A tyrosine, with its flat ring and polar hydroxyl, stands out among the leucines, valines and isoleucines on one helical face of FliT, a flagellar biosynthesis regulatory protein from Erwiniaceae. This oily surface, bordered by charged side chains, is the target site for a nanobody. All structures and binding effects described here are computed predictions, not measurements.

Target sequence: MSHLPHVFETYQHLLSLSQNMLRLANDGEWDALIATEVDYVSAVEKMALVTQKHSLSDRTLQQIRPVLRHLIDNETEVKRLLQQRQDELSRLIAGSTTQRNVLHAYGNLSGQLLMPHDHN

Starting nanobody: QVQLVESGGGLVQAGGSLRLSCAASRSTSLIVIMGWYRQAPGKQRELVADITRRGSTNYADSVKGRFTIARDNAKNTAYLQMNSLKPEDTAVYYCNARFALGLDEPLWGQGTQVTVSS

The predicted pose of the binder on its target:
């Protein structure tokens, strides 16, 4: 069990980033959300490496499942809030460069936030 | 609840091609490995191919050079291009997904039949 504290710390970091992303999306802080999403994706990749290198007990895996469900639910809600915002911007019919730039960046964020475009 | 939906199976002549698709019902960054296993009647389920989010691939020796796996992370969808099909490729093909959190209980699709006639 020498690796359990490292795994636990990594899960706590991932949860913190997930909760922060949800708060930022609810508050309409889209620039900060983009920055936090970069950290979240990096933390997901780190978690995958940690769990690939360490055999976790069945008990530990059962304790992690509620965490997984919570993370997926948070991603779903963040994506819902982003889609809602994108729909609002589309309806406004951007006549200004600022509105069009925001809509373009927002479309890219939906493709990059949590799910970057195919790199191949 | 995340579910996997497979499509693209069917009947094909030897030497032909098929493309399988597998889409996760919820788009999540937490699915870090997607792939396919296959099971012929009376045999154990075996890995065919898998792919990580970064595009690192793994293939069974029996399909190397004939099958290609690809992944669209934005859609949480994996694709298996199967070329130069042989009768021994006949099986039910199951989509598989593994989460970042180290769960040993991967998600499985319901399976799609691939039949390769002589």
């Amino acid at each position: 069990m020498s690796h359990l504290p490292h795994v636990f710390e990594t899960y706590q970091h991932l949860l913190s980033l997930s909760q922060n992303m949800l708060r930022l999306a609810n508050d309409g802080e889209w620039d900060a959300l983009i920055a936090t999403e970069v950290d979240y994706v990096s933390a997901v990749e780190k978690m995958a490496l940690v769990t690939q290198k360490h055999s976790l007990s069945d008990r530990t895996l059962q304790q992690i499942r509620p965490v997984l469900r919570h993370l997926i639910d948070n991603e779903t809600e963040v994506k819902r809030l982003l889609q809602q915002r994108q729909d609002e911007l589309s309806r406004l019919i951007a006549g200004s460069t600022t509105q069009r730039n925001v809509l373009h960046a927002y479309g890219n964020l939906s493709g990059q936030l949590l799910m970057p475009h195919d790199h191949n | 609840q995340v579910q996997l939906v497979e499509s693209g199976g069917g009947l094909v002549q030897a030497g032909g091609s098929l493309r399988l698709s597998c889409a996760a019902s919820r788009s999540t960054s937490l699915i870090v490995i997607m792939g396919w296993y296959r099971q012929a009647p009376g045999k154990q389920r075996e890995l065919v191919a898998d792919i990580t989010r970064r595009g690192s691939t793994n293939y069974a020796d029996s399909v190397k050079g004939r099958f290609t796996i690809a992944r669209d992370n934005a859609k949480n969808t994996a694709y298996l291009q199967m070329n130069s099909l042989k009768p021994e490729d006949t099986a039910v093909y199951y989509c598989n997904a593994r989460f970042a959190l180290g769960l040993d209980e991967p998600l499985w699709g319901q399976g799609t039949q691939v039949t390769v006639s002589s």

Residues are numbered sequentially along each chain, without an antibody numbering scheme. The tyrosine is the target's Tyr11, and the nanobody approaches the site mainly through its CDR1 and CDR3 loops, with a little of CDR2. Each trial mutates the nanobody and is compared with the current lead, initially the starting design.

Trial 1 changes Phe99 to His in CDR3, and the design ranks worse. The phenyl ring rests against the target's Leu68 and Ile72, whereas the variant has no reliable pose. Histidine is smaller and more polar, and these aliphatic neighbors probably offer its nitrogens nothing to replace the water they would lose.

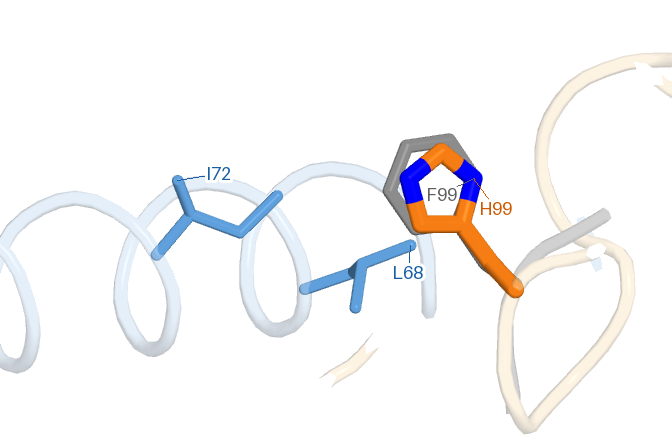
Phe99 to His beside Leu68 and Ile72, with the old side chain gray, the new one orange and the target's residues blue. Here and below, any dashes link polar atoms that lie close in one sampled model; some don't hold up in repeat predictions, and the text doesn't count them.

Mutating Asp104 to Trp, also in CDR3, is expected to hurt a great deal in trial 2. The aspartate lies against the target's Leu61, but with tryptophan the complex cannot be modelled with confidence. A nearby leucine is evidently no guarantee that a large hydrophobic ring will suit; the indole may crowd the interface or disturb the loop.

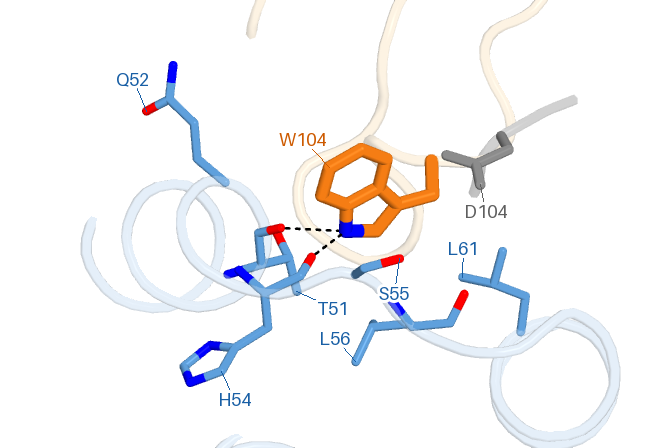
Asp104 to Trp near the target's His54, Ser55, Leu56 and Leu61.

Trial 3 takes Arg26 to Asn in CDR1 and is predicted to weaken binding. Arginine leans on the target's Ile72, forms a salt bridge with Asp73 and hydrogen-bonds to Thr76. The variant's placement is uncertain, but a short, neutral asparagine cannot form the salt bridge and probably lacks the reach for the rest.

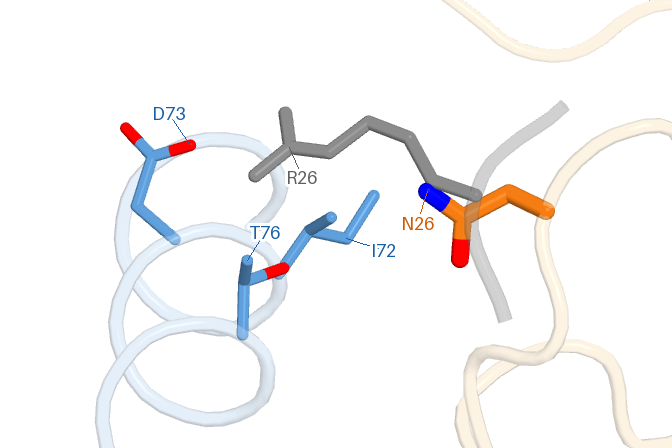
Arg26 to Asn with the target's Ile72, Asp73 and Thr76.

With Arg54 to His in CDR2, trial 4 ranks about the same. The salt bridge to the target's Glu45 gives way to a hydrogen bond and packing with the same glutamate, while the nanobody's Arg53 settles against the target's Pro116. The new contacts may offset the lost ion pair. Arg54 is retained.

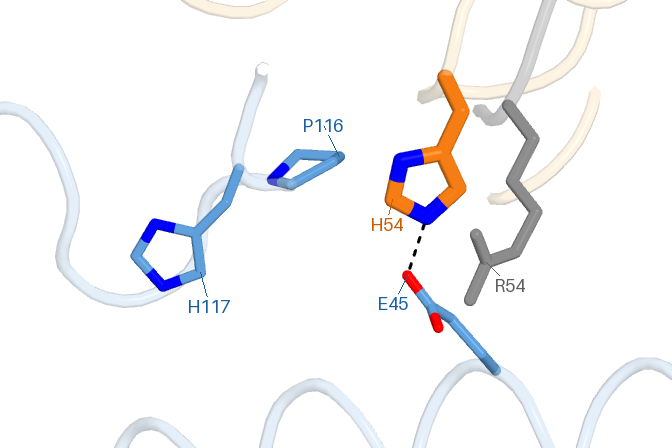
Arg54 to His with the target's Glu45, Pro116 and His117.

Trial 5 combines Arg53 to Leu in CDR2 with Asp104 to Pro and Glu105 to Asp in CDR3, giving what is expected to be a weaker binder. In the current lead, Arg53 only grazes the target's Pro116, Asp104 meets Leu61, and Glu105 forms a salt bridge with Arg65. No dependable pose emerges. Proline could constrain the loop unfavorably, but this trial cannot separate the three mutations.

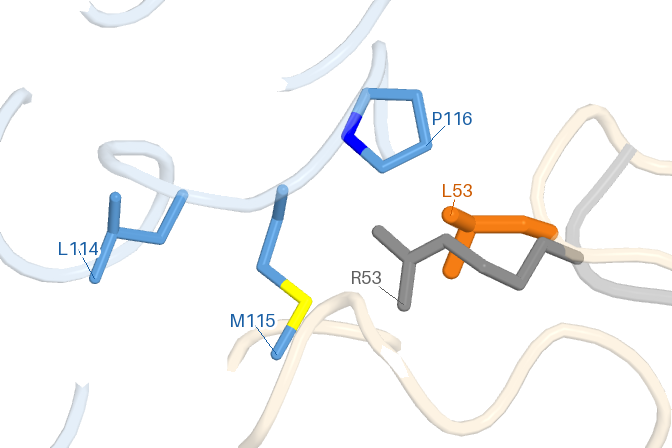
Arg53 to Leu near the target's Leu114, Met115 and Pro116.

Leu103 to Ser, in CDR3, leaves predicted binding essentially unchanged in trial 6. Either side chain merely brushes the target's Leu61, so the leucine appears to contribute little in this pose. The nanobody's Leu101 loses its packing on the target's Val67 without evident cost. The mutation is not kept.

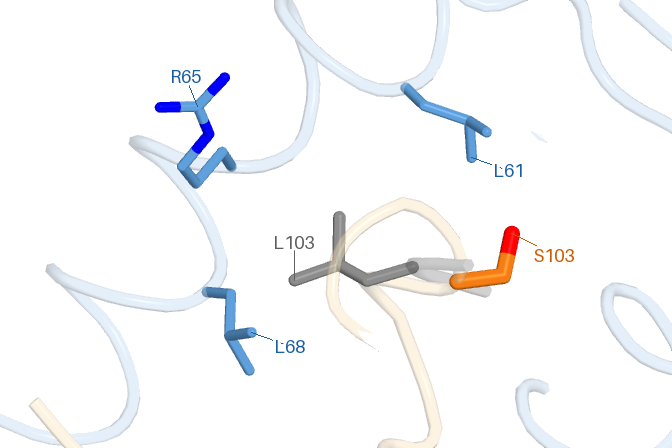
Leu103 to Ser near the target's Leu61, Arg65 and Leu68.

Trial 7 replaces Phe99 with Gly, and the nanobody is less likely to bind, by the model. Its pose is unresolved, and glycine has no side chain to cover the target's Leu68 and Ile72. Together with the histidine result, this suggests that the position benefits from a sizeable nonpolar group.

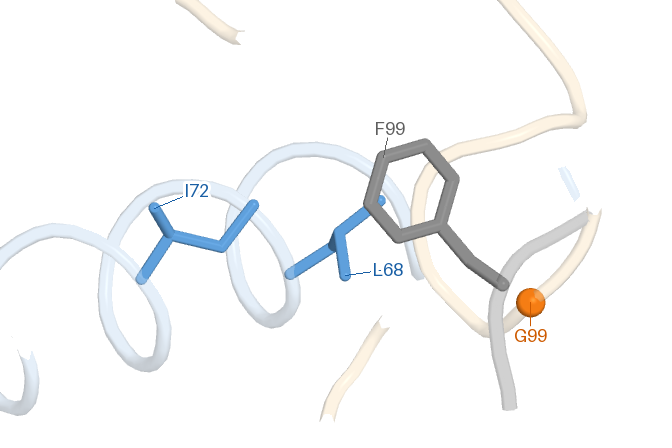
Phe99 to Gly beside the target's Leu68 and Ile72, with the variant laid onto the earlier design's pose.

Ser29 to Asn in CDR1, Phe99 to Ile and Glu105 to Thr together make trial 8, which ranks far worse. Ser29 hydrogen-bonds to the target's Glu75 through both backbone and side chain, and touches Leu114. The other mutations remove the ring over Leu68 and Ile72 and the charge facing Arg65. With several interactions altered and no trustworthy pose, the loss cannot be assigned to any one of them.

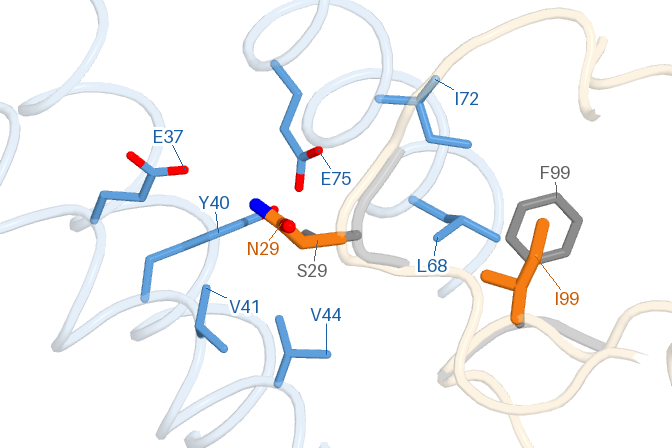
Ser29 to Asn and Phe99 to Ile, with target residues including Val41, Leu68, Ile72 and Glu75.

Trial 9 makes Glu105 to Asp alone and is predicted to strengthen binding. Aspartate preserves the salt bridge with the target's Arg65 and adds packing against Leu61. Shorter by one methylene, it may hold the same charge closer to the surface with less flexibility to lose. The setback in trial 5 therefore probably involved the accompanying mutations. This design becomes the current lead.

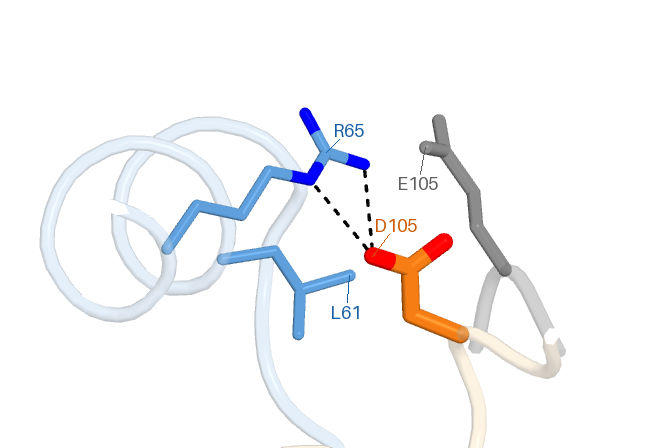
Glu105 to Asp with the target's Leu61 and Arg65.

In trial 10, Ser29 to Arg, Ala100 to Val and Asp104 to Tyr are expected to hurt badly. In the current lead, Ser29 bonds to the target's Glu75, and Asp104 skims Ser55, Leu56 and Leu61. Ala100, in CDR3, fits against Met47 and Ala48 while its backbone hydrogen-bonds to Thr51. All three replacements add bulk, which could cause crowding, but the variant has no convincing pose to show where.

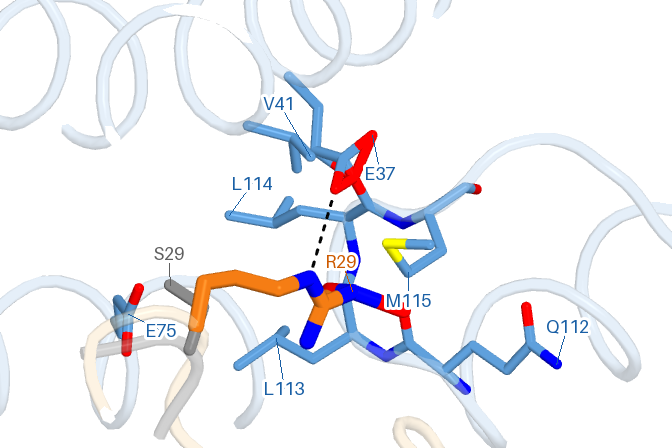
Ser29 to Arg near the target's Glu37, Val41, Glu75 and Leu114.

Asp104 to Tyr by itself, in trial 11, also ranks far worse. The aspartate has only glancing contact with the target's Ser55, Leu56 and Leu61 and the variant cannot be placed reliably, so contacts do not explain the size of the loss. As with tryptophan, the ring may be too large, or the loop may depend on aspartate for its shape. This mutation could account for trial 10, leaving the other two unjudged.

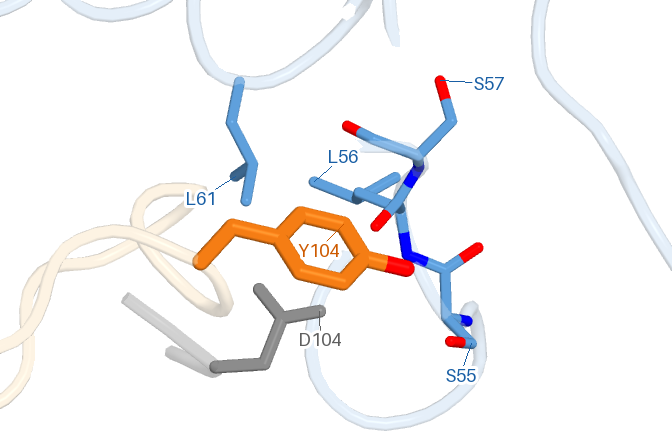
Asp104 to Tyr near the target's Ser55, Leu56, Ser57 and Leu61, with the variant laid onto the earlier design's pose.

Trial 12 brings together Leu30 to Val in CDR1 with Leu101 to Tyr and Asp105 to Ser in CDR3, and is expected to yield a much weaker binder. Leu30 covers the target's Val44, Leu68, Leu71 and Ile72; Leu101 nestles among Tyr11, Met47, Ile64, Leu68 and Leu71; and Asp105 pairs with Arg65 beside Leu61. The variant finds no secure pose. Reshaping both leucines and removing the charge offers several possible causes.

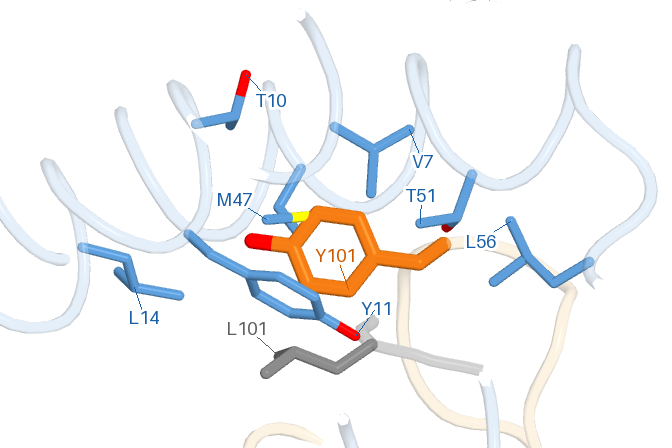
Leu101 to Tyr near the target's Tyr11, Leu14, Met47 and Thr51, with the variant laid onto the earlier design's pose.

Ser27 to Ala in CDR1 makes little predicted difference in trial 13. Serine hydrogen-bonds to the target's Lys79 through backbone and side chain, while alanine only lightly touches Glu75, Lys79 and Met115. The nanobody's Leu101 also loses its packing on the target's Tyr11. The bonds to lysine may be worth little because water is an equally good partner. Ser27 stays.

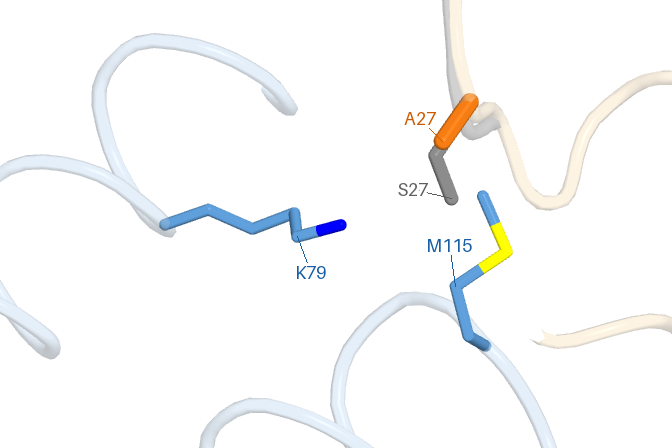
Ser27 to Ala with the target's Lys79 and Met115.

Trial 14 changes Leu101 to Ser, and the design is far less likely to bind, by the model. Leucine occupies the hydrophobic pocket formed by the target's Tyr11, Met47, Ile64, Leu68 and Leu71. The variant has no well-defined pose; a small, polar serine would presumably leave that pocket mostly empty.

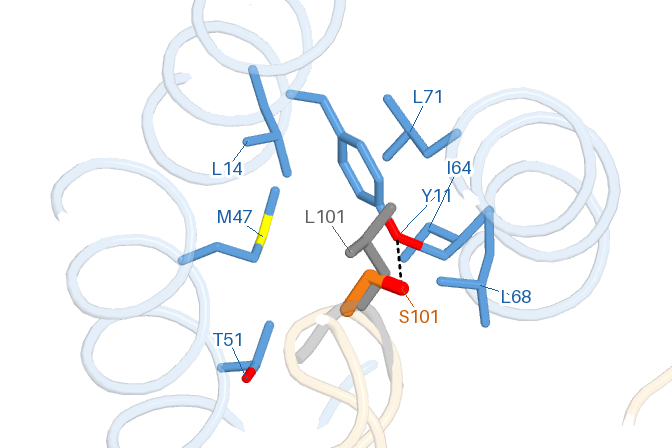
Leu101 to Ser among the target's Tyr11, Met47, Ile64, Leu68 and Leu71.

Leu101 to Phe, in trial 15, is predicted to weaken binding sharply. Leucine's fit between the target's Tyr11, Met47 and their aliphatic neighbors gives way to an uncertain placement. Since phenylalanine is also hydrophobic, shape is the likely issue: a rigid, flat ring need not fit where a smaller branched chain does.

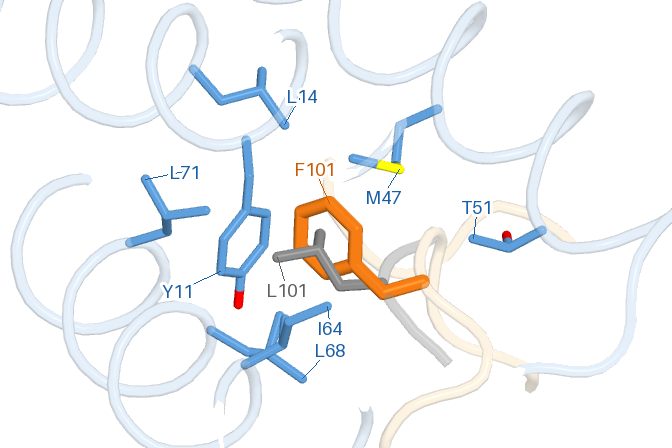
Leu101 to Phe among the target's Tyr11, Leu14, Met47, Ile64 and Leu71.

Trial 16 tests Leu101 to Tyr alone, and it ranks far worse. Again no credible pose replaces leucine's packing in the target's Tyr11 pocket. Tyrosine adds a hydroxyl to a ring that already seems ill suited, and this mutation would suffice to explain trial 12. The results with serine and both aromatics point to a pocket selective for size and shape.

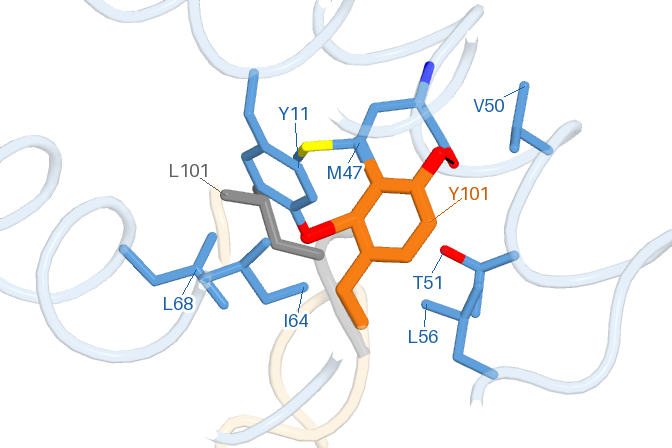
Leu101 to Tyr among the target's Tyr11, Met47, Thr51, Ile64 and Leu68.

Ser29 to Lys is expected to help in trial 17. The serine hydroxyl's bond to the target's Glu75 is lost, but the backbone bond survives. Lysine lays its hydrocarbon stem against Tyr40 and Val41 and reaches Glu37 with a salt bridge, so both its length and its charge plausibly contribute. Asparagine and arginine appeared here only alongside other mutations and cannot be compared with it directly. Lys29 joins Asp105 in the current lead.

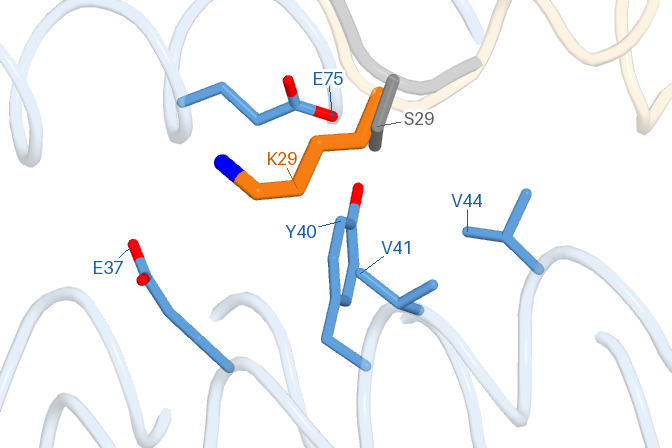
Ser29 to Lys with the target's Glu37, Tyr40, Val41, Val44 and Glu75.

Trial 18 combines Ile33 to Arg in CDR1 with Gly102 to Leu and Leu103 to Gly in CDR3, and the design is expected to be a stronger binder. Position 33 has no lasting contact with the target before or after. Where Gly102 had none either, Leu102 packs against the target's Leu61, Arg65 and Leu68. Leu103, which in the current lead rests on Ala48 and Gln52, becomes a glycine that just brushes Thr51, His54 and Leu56.

Nearby, the nanobody's Leu101 gains a backbone hydrogen bond to the target's Tyr11 and packing on Leu71, and Asp104 bonds backbone to backbone with the target's His54. Moving the leucine along the loop may give it a better surface while glycine lets the backbone adjust, although no mutation can be credited individually. All three are carried forward.

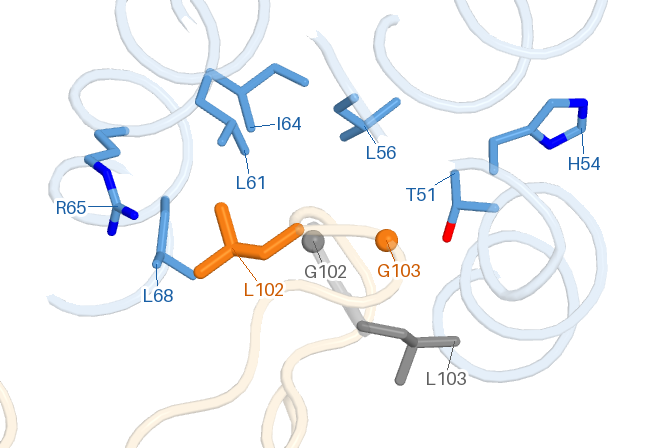
Gly102 to Leu and Leu103 to Gly, with target residues including Thr51, His54, Leu61, Arg65 and Leu68.

This design is the best overall. It carries Ser29 to Lys, Ile33 to Arg, Gly102 to Leu, Leu103 to Gly and Glu105 to Asp, and ranks far better than the start, with a moderately confident predicted interface.

Final nanobody: QVQLVESGGGLVQAGGSLRLSCAASRSTKLIVRMGWYRQAPGKQRELVADITRRGSTNYADSVKGRFTIARDNAKNTAYLQMNSLKPEDTAVYYCNARFALLGDDPLWGQGTQVTVSS

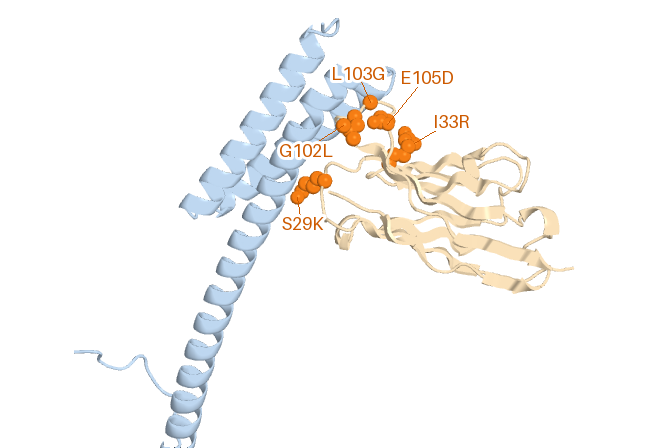
The whole final complex, with the target pale blue, the nanobody pale orange and the side chains that differ from the start shown as orange spheres.

On this face of FliT, the predictions favor a closely fitted hydrophobic center. The nanobody's Leu101 fills the pocket of the target's Tyr11, Met47, Ile64, Val67, Leu68 and Leu71, and Phe99 supplies a nonpolar ring against Leu68. Leu30, Ala100 and Leu102 extend the packing, though none was tested alone.

At the rim, the predictions favor charged side chains of suitable length: the nanobody's Arg26 toward the target's Asp73, and the short Asp105 toward Arg65. Lys29 is favored along the target's Tyr40 and Val41, but its salt bridge to Glu37 is absent from the final model, so its packing appears the steadier feature. Nanobody positions 27, 54 and 103 tolerate the single substitutions tried. The changes to avoid, by these predictions, are serine or aromatic rings at 101, histidine or glycine at 99, large aromatics at 104, and a short, neutral side chain in place of Arg26.